Student: What is the target, and where does the antibody sit on it?

The target sequence is MPLKLKHTLNRDYLKVEILGERTAGMEVAESKAIWKEISELVNRKQKTRVLALMKVQGRLPINSAFQIAESAKNLGWSQNYKLAVVAGSEAVLMNIRLSEMIMTNLGYEMKLFGSARMARKWLLSD

The starting antibody Fv, numbered sequentially along each chain, is VH: QVQLVQSGAEVKKPGSSVKVSCKASGGIFDDYRISWVRQAPGQGLEWMGGINFEFGIQNYAQKFQGRVTITADESSAYMELSSLRSEDTAVYYCATIPGSSTGYPFPYWGQGTLVTVSS VL: DIQMTQSPSTLSASVGDRVTITCRASQNIFKYLAWYQQKPGKAPNLLIYKADTLQTGVPSRFSGSGSGTEFTLTISSLQPDDLATYYCQQVLFMYTFGQGTKVEVK

Backbone model:
């Protein structure tokens, strides 16, 4: 199954849950579609703080991580947004940790966590 | 400041299993990920796998897949290694990243548990 | 697997010397590199993460540098307390350690 998105609106942030398994050869297209959908949701709900739960299986190639990150502006992702990404397994964390470095180098505020509690604490801090 | 306390040394026969425990001193494991790392005598460090207490999800290094089982309860993590061989003689460490972001190393380590596999 | 190779395997130095330890990765790991100190019978102690960031409580004589595939741990003025084995670790994928560098006084 391709990637799926669920969301919950909290007073202080938008919570999204990203689920599914990456399709080999479609990693960039699938990821761009999900993050475009999240960007549109952020704009509609007028929240600049996002908590994302990553429950996505499958490898993200290094070149794909660069392509997705470089598309952030075109997908509607603002450098004014604050993104905390949570993943429960080392496998998921290992697949997306390079994206944190690339996004930060591009001037986006993004941080990766293995704990939802610590992610919310950071997300709500100034 | 997290202190991790591990169970005591063990002597095992080839073909048996060993289960090592790791308990956080005065802490709540919900904020931690626990990893297991071993070190054979005179050798380097080798990551075996880990568990996220909040989500209850394990991940194992390919070398140990099928022989290692990592579990947890509210206060402790456990690593069980089956089908022991002499080359499994090592000190076994637990380590954690409290409150953490990812891509960070292991700032907090248990004291180690020596497991000796001999006839 | 990302392989990590340290050099030298053993290093003899005098107190006060500048000590340099090199770690090479088999592929680009960017700055996903940590350094540990381990004394006999003890667990490793984290010294440096993100290639060049000093862990809280670590003396300032320790420093790290590098990115990509080549990394360096430097001790600016060796102290007796620094006699240990030092390990690098990549933390990009699967947490591979180098084989270690033993630092001895001569």
């Amino acid at each position: 199954m391709p990637l799926k998105l669920k969301h919950t609106l909290n007073r202080d942030y938008l919570k999204v849950e990203i689920l599914g398994e990456r399709t080999a050869g479609m990693e960039v297209a699938e990821s761009k579609a999900i993050w475009k959908e999240i960007s549109e949701l952020v704009n509609r709900k007028q929240k600049t703080r996002v908590l994302a739960l990553m429950k996505v299986q499958g490898r993200l190639p290094i070149n794909s991580a660069f392509q997705i990150a470089e598309s952030a502006k075109n997908l509607g992702w603002s450098q004014n947004y604050k993104l905390a990404v949570v993943a429960g397994s080392e496998a998921v964390l290992m697949n997306i940790r390079l994206s944190e470095m690339i996004m930060t180098n591009l001037g986006y505020e993004m941080k990766l966590f293995g704990s939802a509690r610590m992610a919310r604490k950071w997300l709500l801090s100034d | 400041q997290v202190q991790l306390v591990q169970s005591g040394a063990e002597v095992k026969k080839p073909g048996s299993s060993v289960k090592v425990s790791c308990k956080a001193s005065g802490g709540i494991f919900d904020d931690y990920r626990i990893s297991w790392v071993r070190q054979a005598p005179g050798q380097g460090l080798e990551w075996m796998g880990g568990i996220n207490f909040e989500f209850g999800i394990q991940n194992y290094a390919q070398k140990f897949q099928g022989r290692v089982t990592i579990t947890a309860d509210e206060s402790s993590a456990y690593m069980e290694l089956s089908s022991l061989r002499s080359e499994d003689t090592a000190v076994y460490y637990c380590a954690t990243i409290p409150g953490s972001s990812t891509g960070y190393p292991f700032p907090y380590w248990g004291q180690g548990t020596l497991v000796t596999v001999s006839s | 697997d990302i392989q990590m190779t340290q050099s030298p395997s053993t290093l003899s130095a005098s107190v006060g010397d500048r000590v340099t330890i090199t770690c090479r990765a088999s592929q680009n790991i960017f700055k996903y590199l940590a350094w540990y100190q381990q004394k006999p019978g003890k667990a490793p102690n984290l010294l440096i993460y993100k290639a060049d960031t000093l862990q809280t409580g670590v003396p300032s004589r320790f420093s790290g540098s590098g990115s990509g595939t080549e990394f360096t741990l430097t001790i600016s003025s060796l102290q007796p307390d620094d006699l240990a084995t030092y390990y690098c670790q990549q933390v990009l994928f699967m947490y591979t350690f180098g084989q270690g560098t033993k630092v001895e006084v001569k």

Tutor: It is a STAS/SEC14 domain-containing protein from Flavobacteriaceae. The site spans the target's helical face from E90 to M101, the strands and loops around G88 and G114, and nearby R117. All structures and outcomes here are computed rather than measured, so they are predictions that experiments would have to confirm.

Student: The first mutant is heavy I57→T, in CDR-H2. What happens?

Tutor: The modelled interface improves. Isoleucine rests against target G88 and S89, whereas threonine hydrogen-bonds to the G88 backbone. A small polar side chain seems to suit this exposed loop. This mutant becomes the reference, the design that further edits build on.

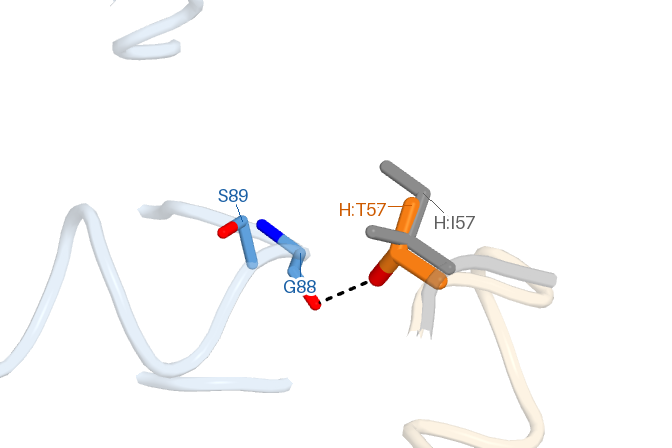
Heavy I57→T beside target G88 and S89, with the old side chain gray, the new one orange and target residues blue. In every panel, a dashed line is a polar contact in that particular model; some don't hold up in repeat predictions, and the text doesn't count them.

Student: What about light L92→F, in CDR-L3?

Tutor: Predicted binding is about the same. Phenylalanine reaches target I62 and L98 but gives up leucine's contact and backbone hydrogen bond with target R97, and light Y95 loses its bond to R97 too. The changes may cancel, and leucine stays.

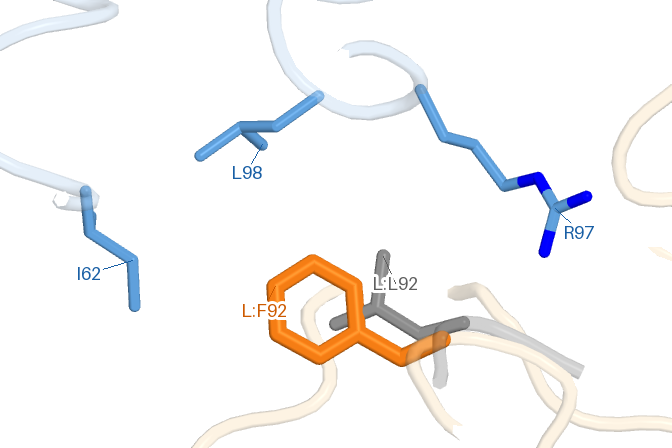
Light L92→F with target I62, R97 and L98.

Student: And heavy T102→A, in CDR-H3?

Tutor: The edit is computed to be neutral. Threonine touches target L93, L112 and F113. Alanine keeps only L112 but adds a backbone hydrogen bond to it, perhaps compensating. The reference is unchanged.

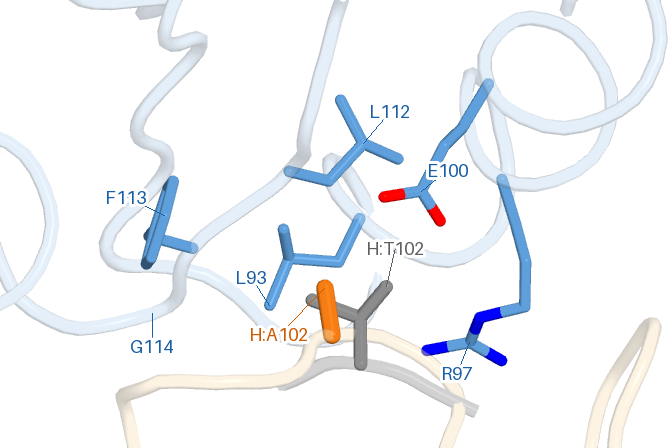
Heavy T102→A near target L93, L112 and F113.

Student: In the same loop, what does heavy Y104→F do?

Tutor: It makes little predicted difference. Neither ring contacts the target steadily, so the hydroxyl seems dispensable for recognition. Tyrosine remains.

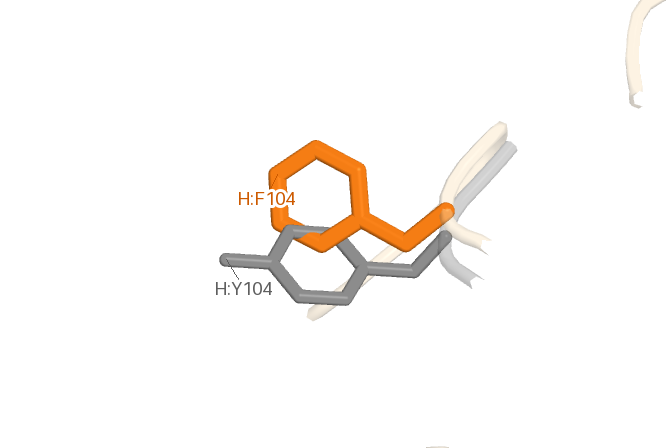
Heavy Y104→F, with no target residue close enough to draw.

Student: How does heavy F55→E fare, in CDR-H2?

Tutor: It is predicted to diminish binding sharply. Phenylalanine lies against target V86 and G88, while the mutant cannot be placed reliably. A charge is probably a poor substitute for a broad nonpolar ring here.

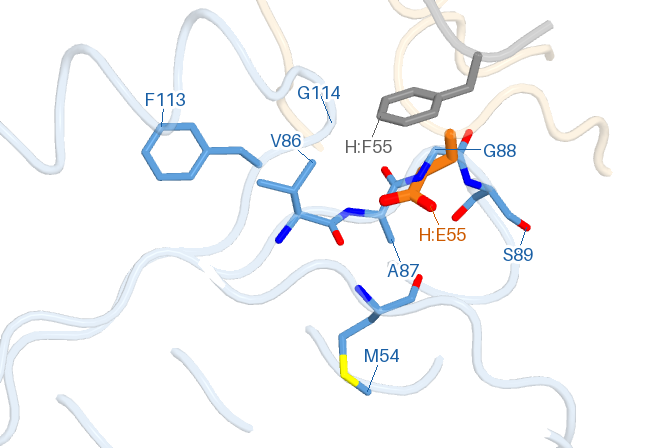
Heavy F55→E, laid onto the earlier design's pose, near target V86 and G88.

Student: And light Y32→K, in CDR-L1?

Tutor: That is a large predicted loss. Tyrosine leans on target R97 and hydrogen-bonds to its backbone. With lysine no dependable binding arrangement emerges, so the explanation, perhaps the missing ring and hydroxyl, is uncertain.

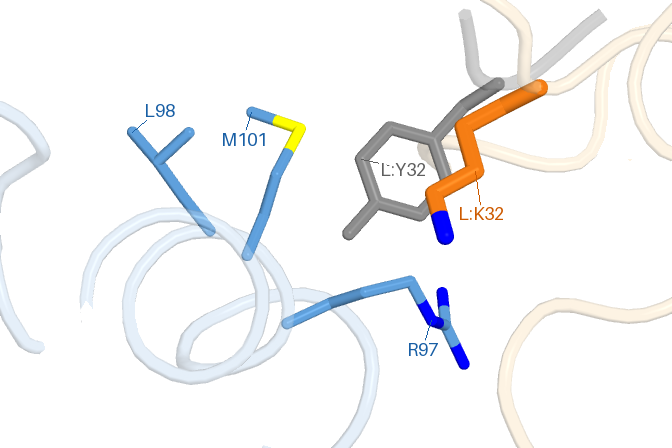
Light Y32→K with target R97, L98 and M101.

Student: What comes of heavy G99→H, in CDR-H3?

Tutor: It is expected to help. Glycine makes backbone hydrogen bonds with target G114 and S115. Histidine keeps the former, adds a side-chain bond to the G114 backbone and nestles against G114, S115 and M118. It apparently fills free space while supplying a polar partner. Although heavy T102 loses touch with target L112, this is the new reference.

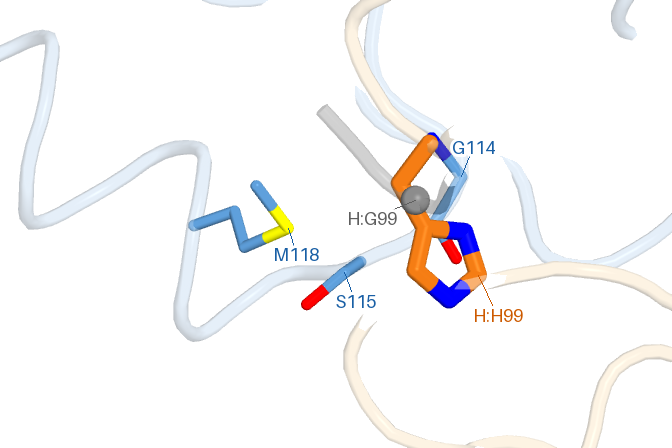
Heavy G99→H against target G114, S115 and M118.

Student: What about heavy I97→R, also in CDR-H3?

Tutor: The modelled interface deteriorates greatly. Isoleucine only grazes target E90. Arginine forms a salt bridge with it but also approaches the positive target R97, while heavy F55 and H99 lose contact with target L53 and M118, respectively. Repulsion and disturbed packing may outweigh the bridge.

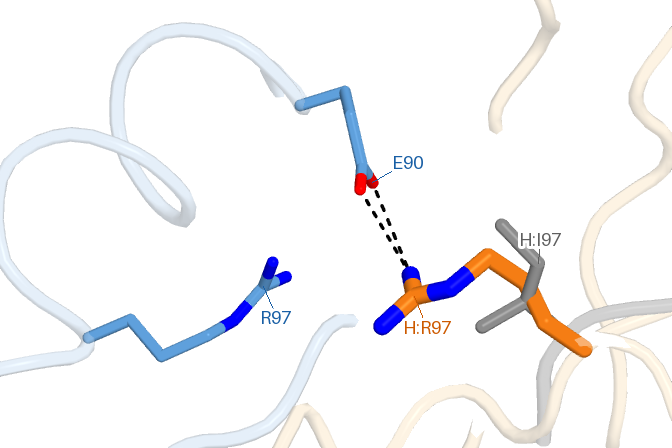
Heavy I97→R near target E90 and R97.

Student: How does heavy F55→L compare with the reference?

Tutor: It is computed to be strongly unfavorable. The reference's ring covers target L53, V86 and G88, but the leucine mutant has no trustworthy placement. With glutamate also faring badly, the ring's size and flat shape probably matter beyond hydrophobicity alone.

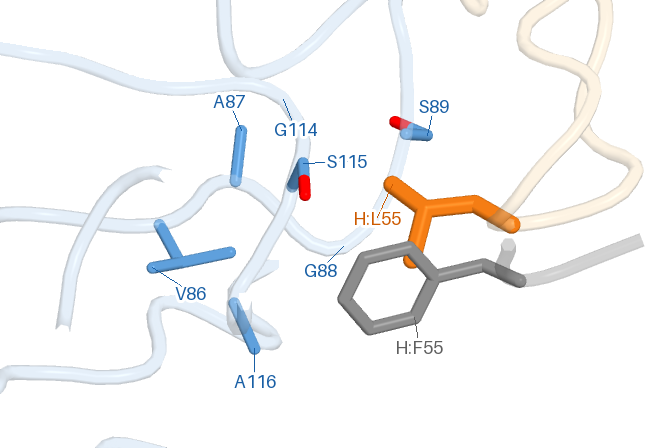
Heavy F55→L near target V86, A87 and G88.

Student: And light L92→F, now with heavy H99 present?

Tutor: Predicted binding again holds level. Leucine here just brushes target M94, R97 and L98. Phenylalanine reaches target I62, but contacts disappear elsewhere, including light Y32 with target M101 and light Y95 with target R97. Leucine stays.

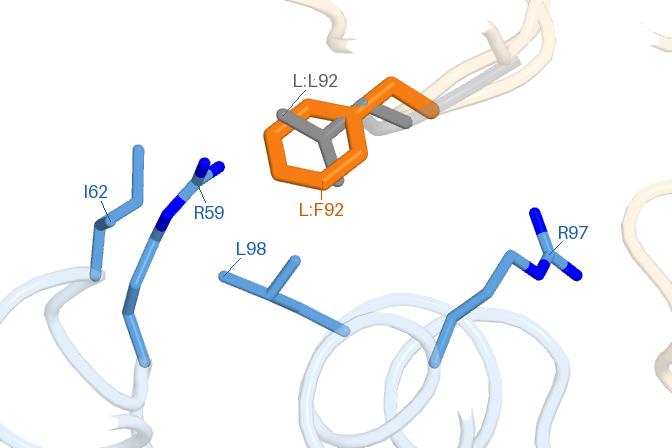
Light L92→F among target R59, I62, R97 and L98.

Student: What does heavy I97→T do?

Tutor: It is expected to hurt. Threonine loses the faint contact with target E90, and heavy N52 loses its hold on target G88. Since both replacements fare worse, isoleucine may support the surrounding loops.

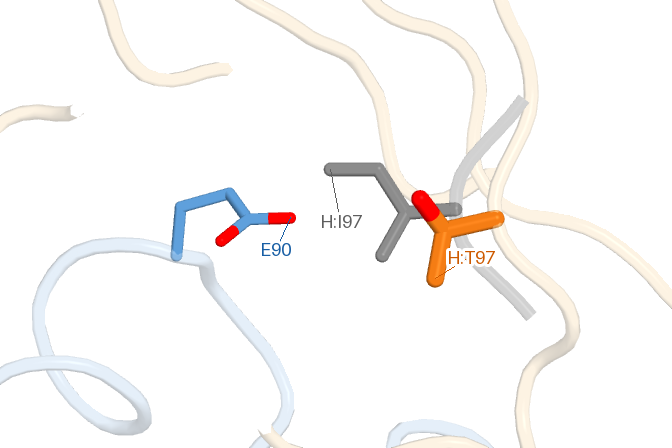
Heavy I97→T near target E90.

Student: And heavy H99→L?

Tutor: The modelled interface deteriorates. Leucine still touches target G114 and S115 and keeps the backbone pairing with G114, but lacks histidine's side-chain hydrogen bond and contact with target M118. Bulk alone seems insufficient.

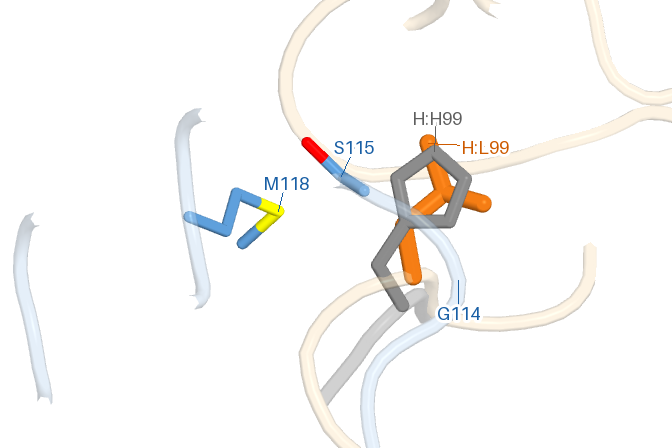
Heavy H99→L with target G114, S115 and M118.

Student: What happens with light Y32→D?

Tutor: It is predicted to diminish binding greatly. Tyrosine bonds to the target R97 backbone and lies against R97 and M101, while the aspartate mutant's position is unresolved. Neither charge replaces it, suggesting that the ring and its hydroxyl are what count.

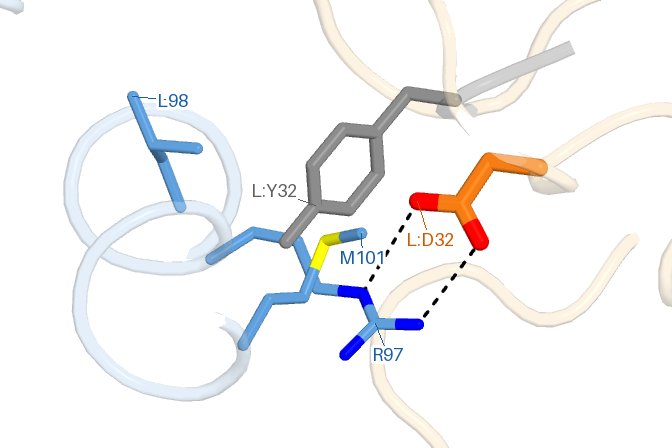
Light Y32→D with target R97, L98 and M101.

Student: How about heavy D30→S, in CDR-H1?

Tutor: That is a predicted loss. Aspartate's backbone hydrogen-bonds to target R117, whereas serine makes no lasting contact. The negative charge may help hold this loop near the arginine.

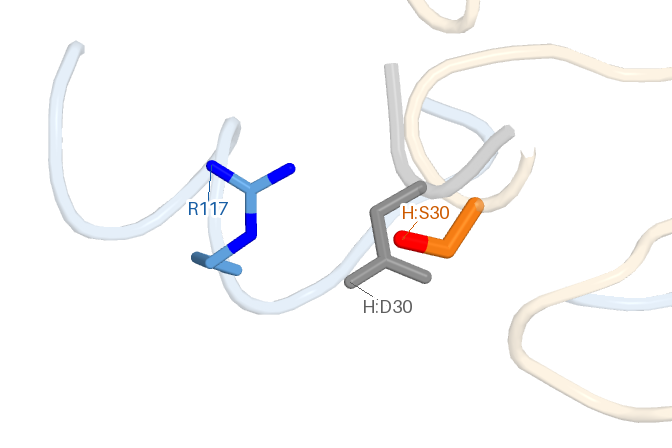
Heavy D30→S near target R117.

Student: And heavy R33→W, in the same loop?

Tutor: It is expected to hurt badly. Arginine forms a salt bridge with target E90 and touches L93, despite sitting near the like-charged target R97. Tryptophan spreads over target G88, S89, E90, L93 and G114, but wider contact apparently cannot replace the charge pair.

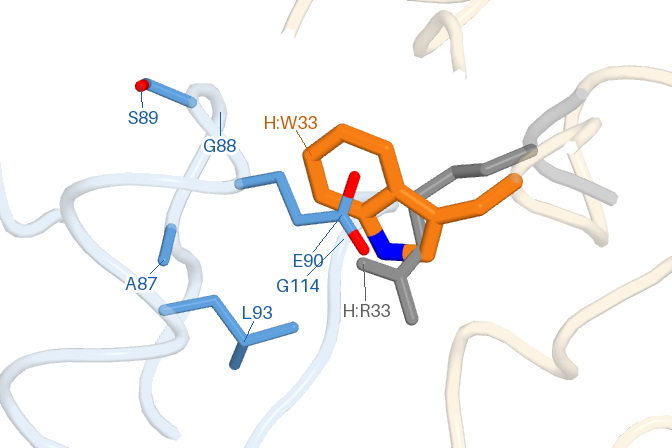
Heavy R33→W among target G88, S89, E90, L93 and G114.

Student: What does heavy N52→V do, in CDR-H2?

Tutor: It is computed to be very unfavorable. Asparagine hydrogen-bonds to the backbones of target G88 and G114, while valine merely skims A87 and G114. Gains elsewhere, including a salt bridge from heavy D30 to target R117, seem unable to offset losing that link between the target's loops.

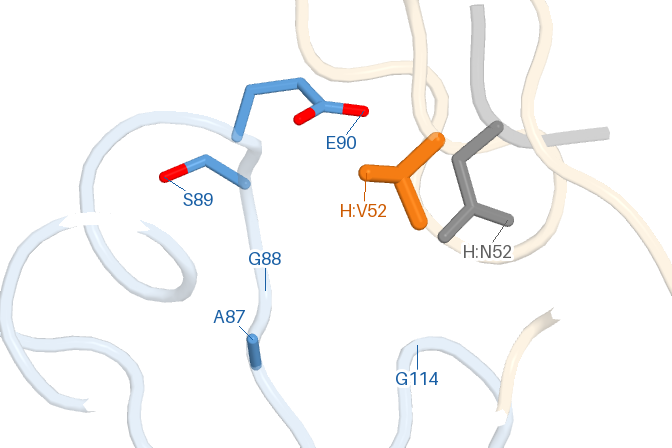
Heavy N52→V near target A87, G88 and G114.

Student: And light M94→F, in CDR-L3?

Tutor: It is predicted to boost binding. Methionine touches only the target's own M94, while phenylalanine also covers target E90 and A91, and light L92 settles against target L98. The ring probably fits this helical surface more fully, although light Y95 loses its bond to target R97. This mutant becomes the reference.

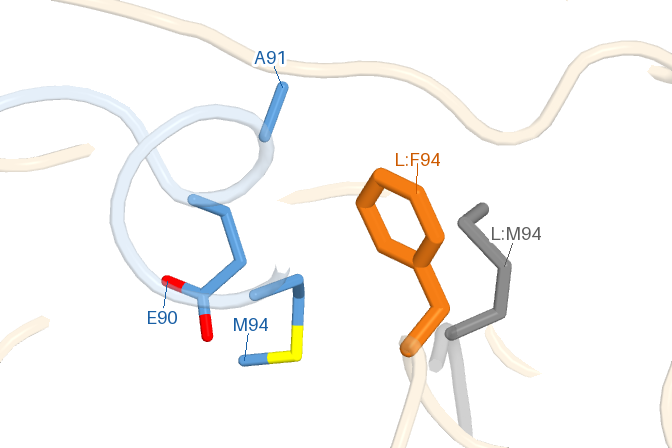
Light M94→F against target E90, A91 and M94.

Student: Which design is best overall?

Tutor: The one carrying heavy I57→T, heavy G99→H and light M94→F. Its interface is confidently modelled and is a large predicted gain over the start.

Its sequence is VH: QVQLVQSGAEVKKPGSSVKVSCKASGGIFDDYRISWVRQAPGQGLEWMGGINFEFGTQNYAQKFQGRVTITADESSAYMELSSLRSEDTAVYYCATIPHSSTGYPFPYWGQGTLVTVSS VL: DIQMTQSPSTLSASVGDRVTITCRASQNIFKYLAWYQQKPGKAPNLLIYKADTLQTGVPSRFSGSGSGTEFTLTISSLQPDDLATYYCQQVLFFYTFGQGTKVEVK

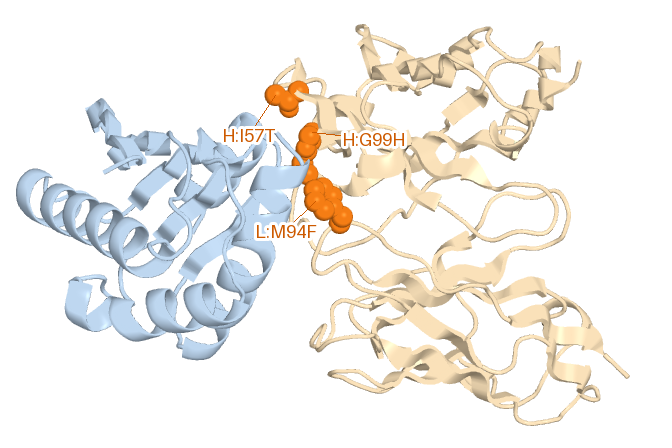
The final complex, with the target pale blue, the binder pale orange and side chains that differ from the start as orange spheres.

Student: So what does this target want from a binder?

Tutor: The predictions favor hydrogen-bonding side chains facing the backbone at target G88 and G114, supplied by heavy N52, T57 and H99. They favor aromatic rings on the neighboring surfaces: heavy F55 over target L53 and V86, light Y32 at target R97 and M101, and light F94 over target A91 and M94. Charges are best matched, with heavy R33 opposite target E90 and the acidic heavy D30 and D31 near target R117. Light F30 and Y95 also line the interface, though neither is varied.

The substitutions tried at light 92, heavy 102 and heavy 104 make little difference. The predictions argue against replacing the rings at heavy 55 or light 32, trading polar anchors for nonpolar bulk, or making heavy I97 polar or charged, even when that creates a salt bridge.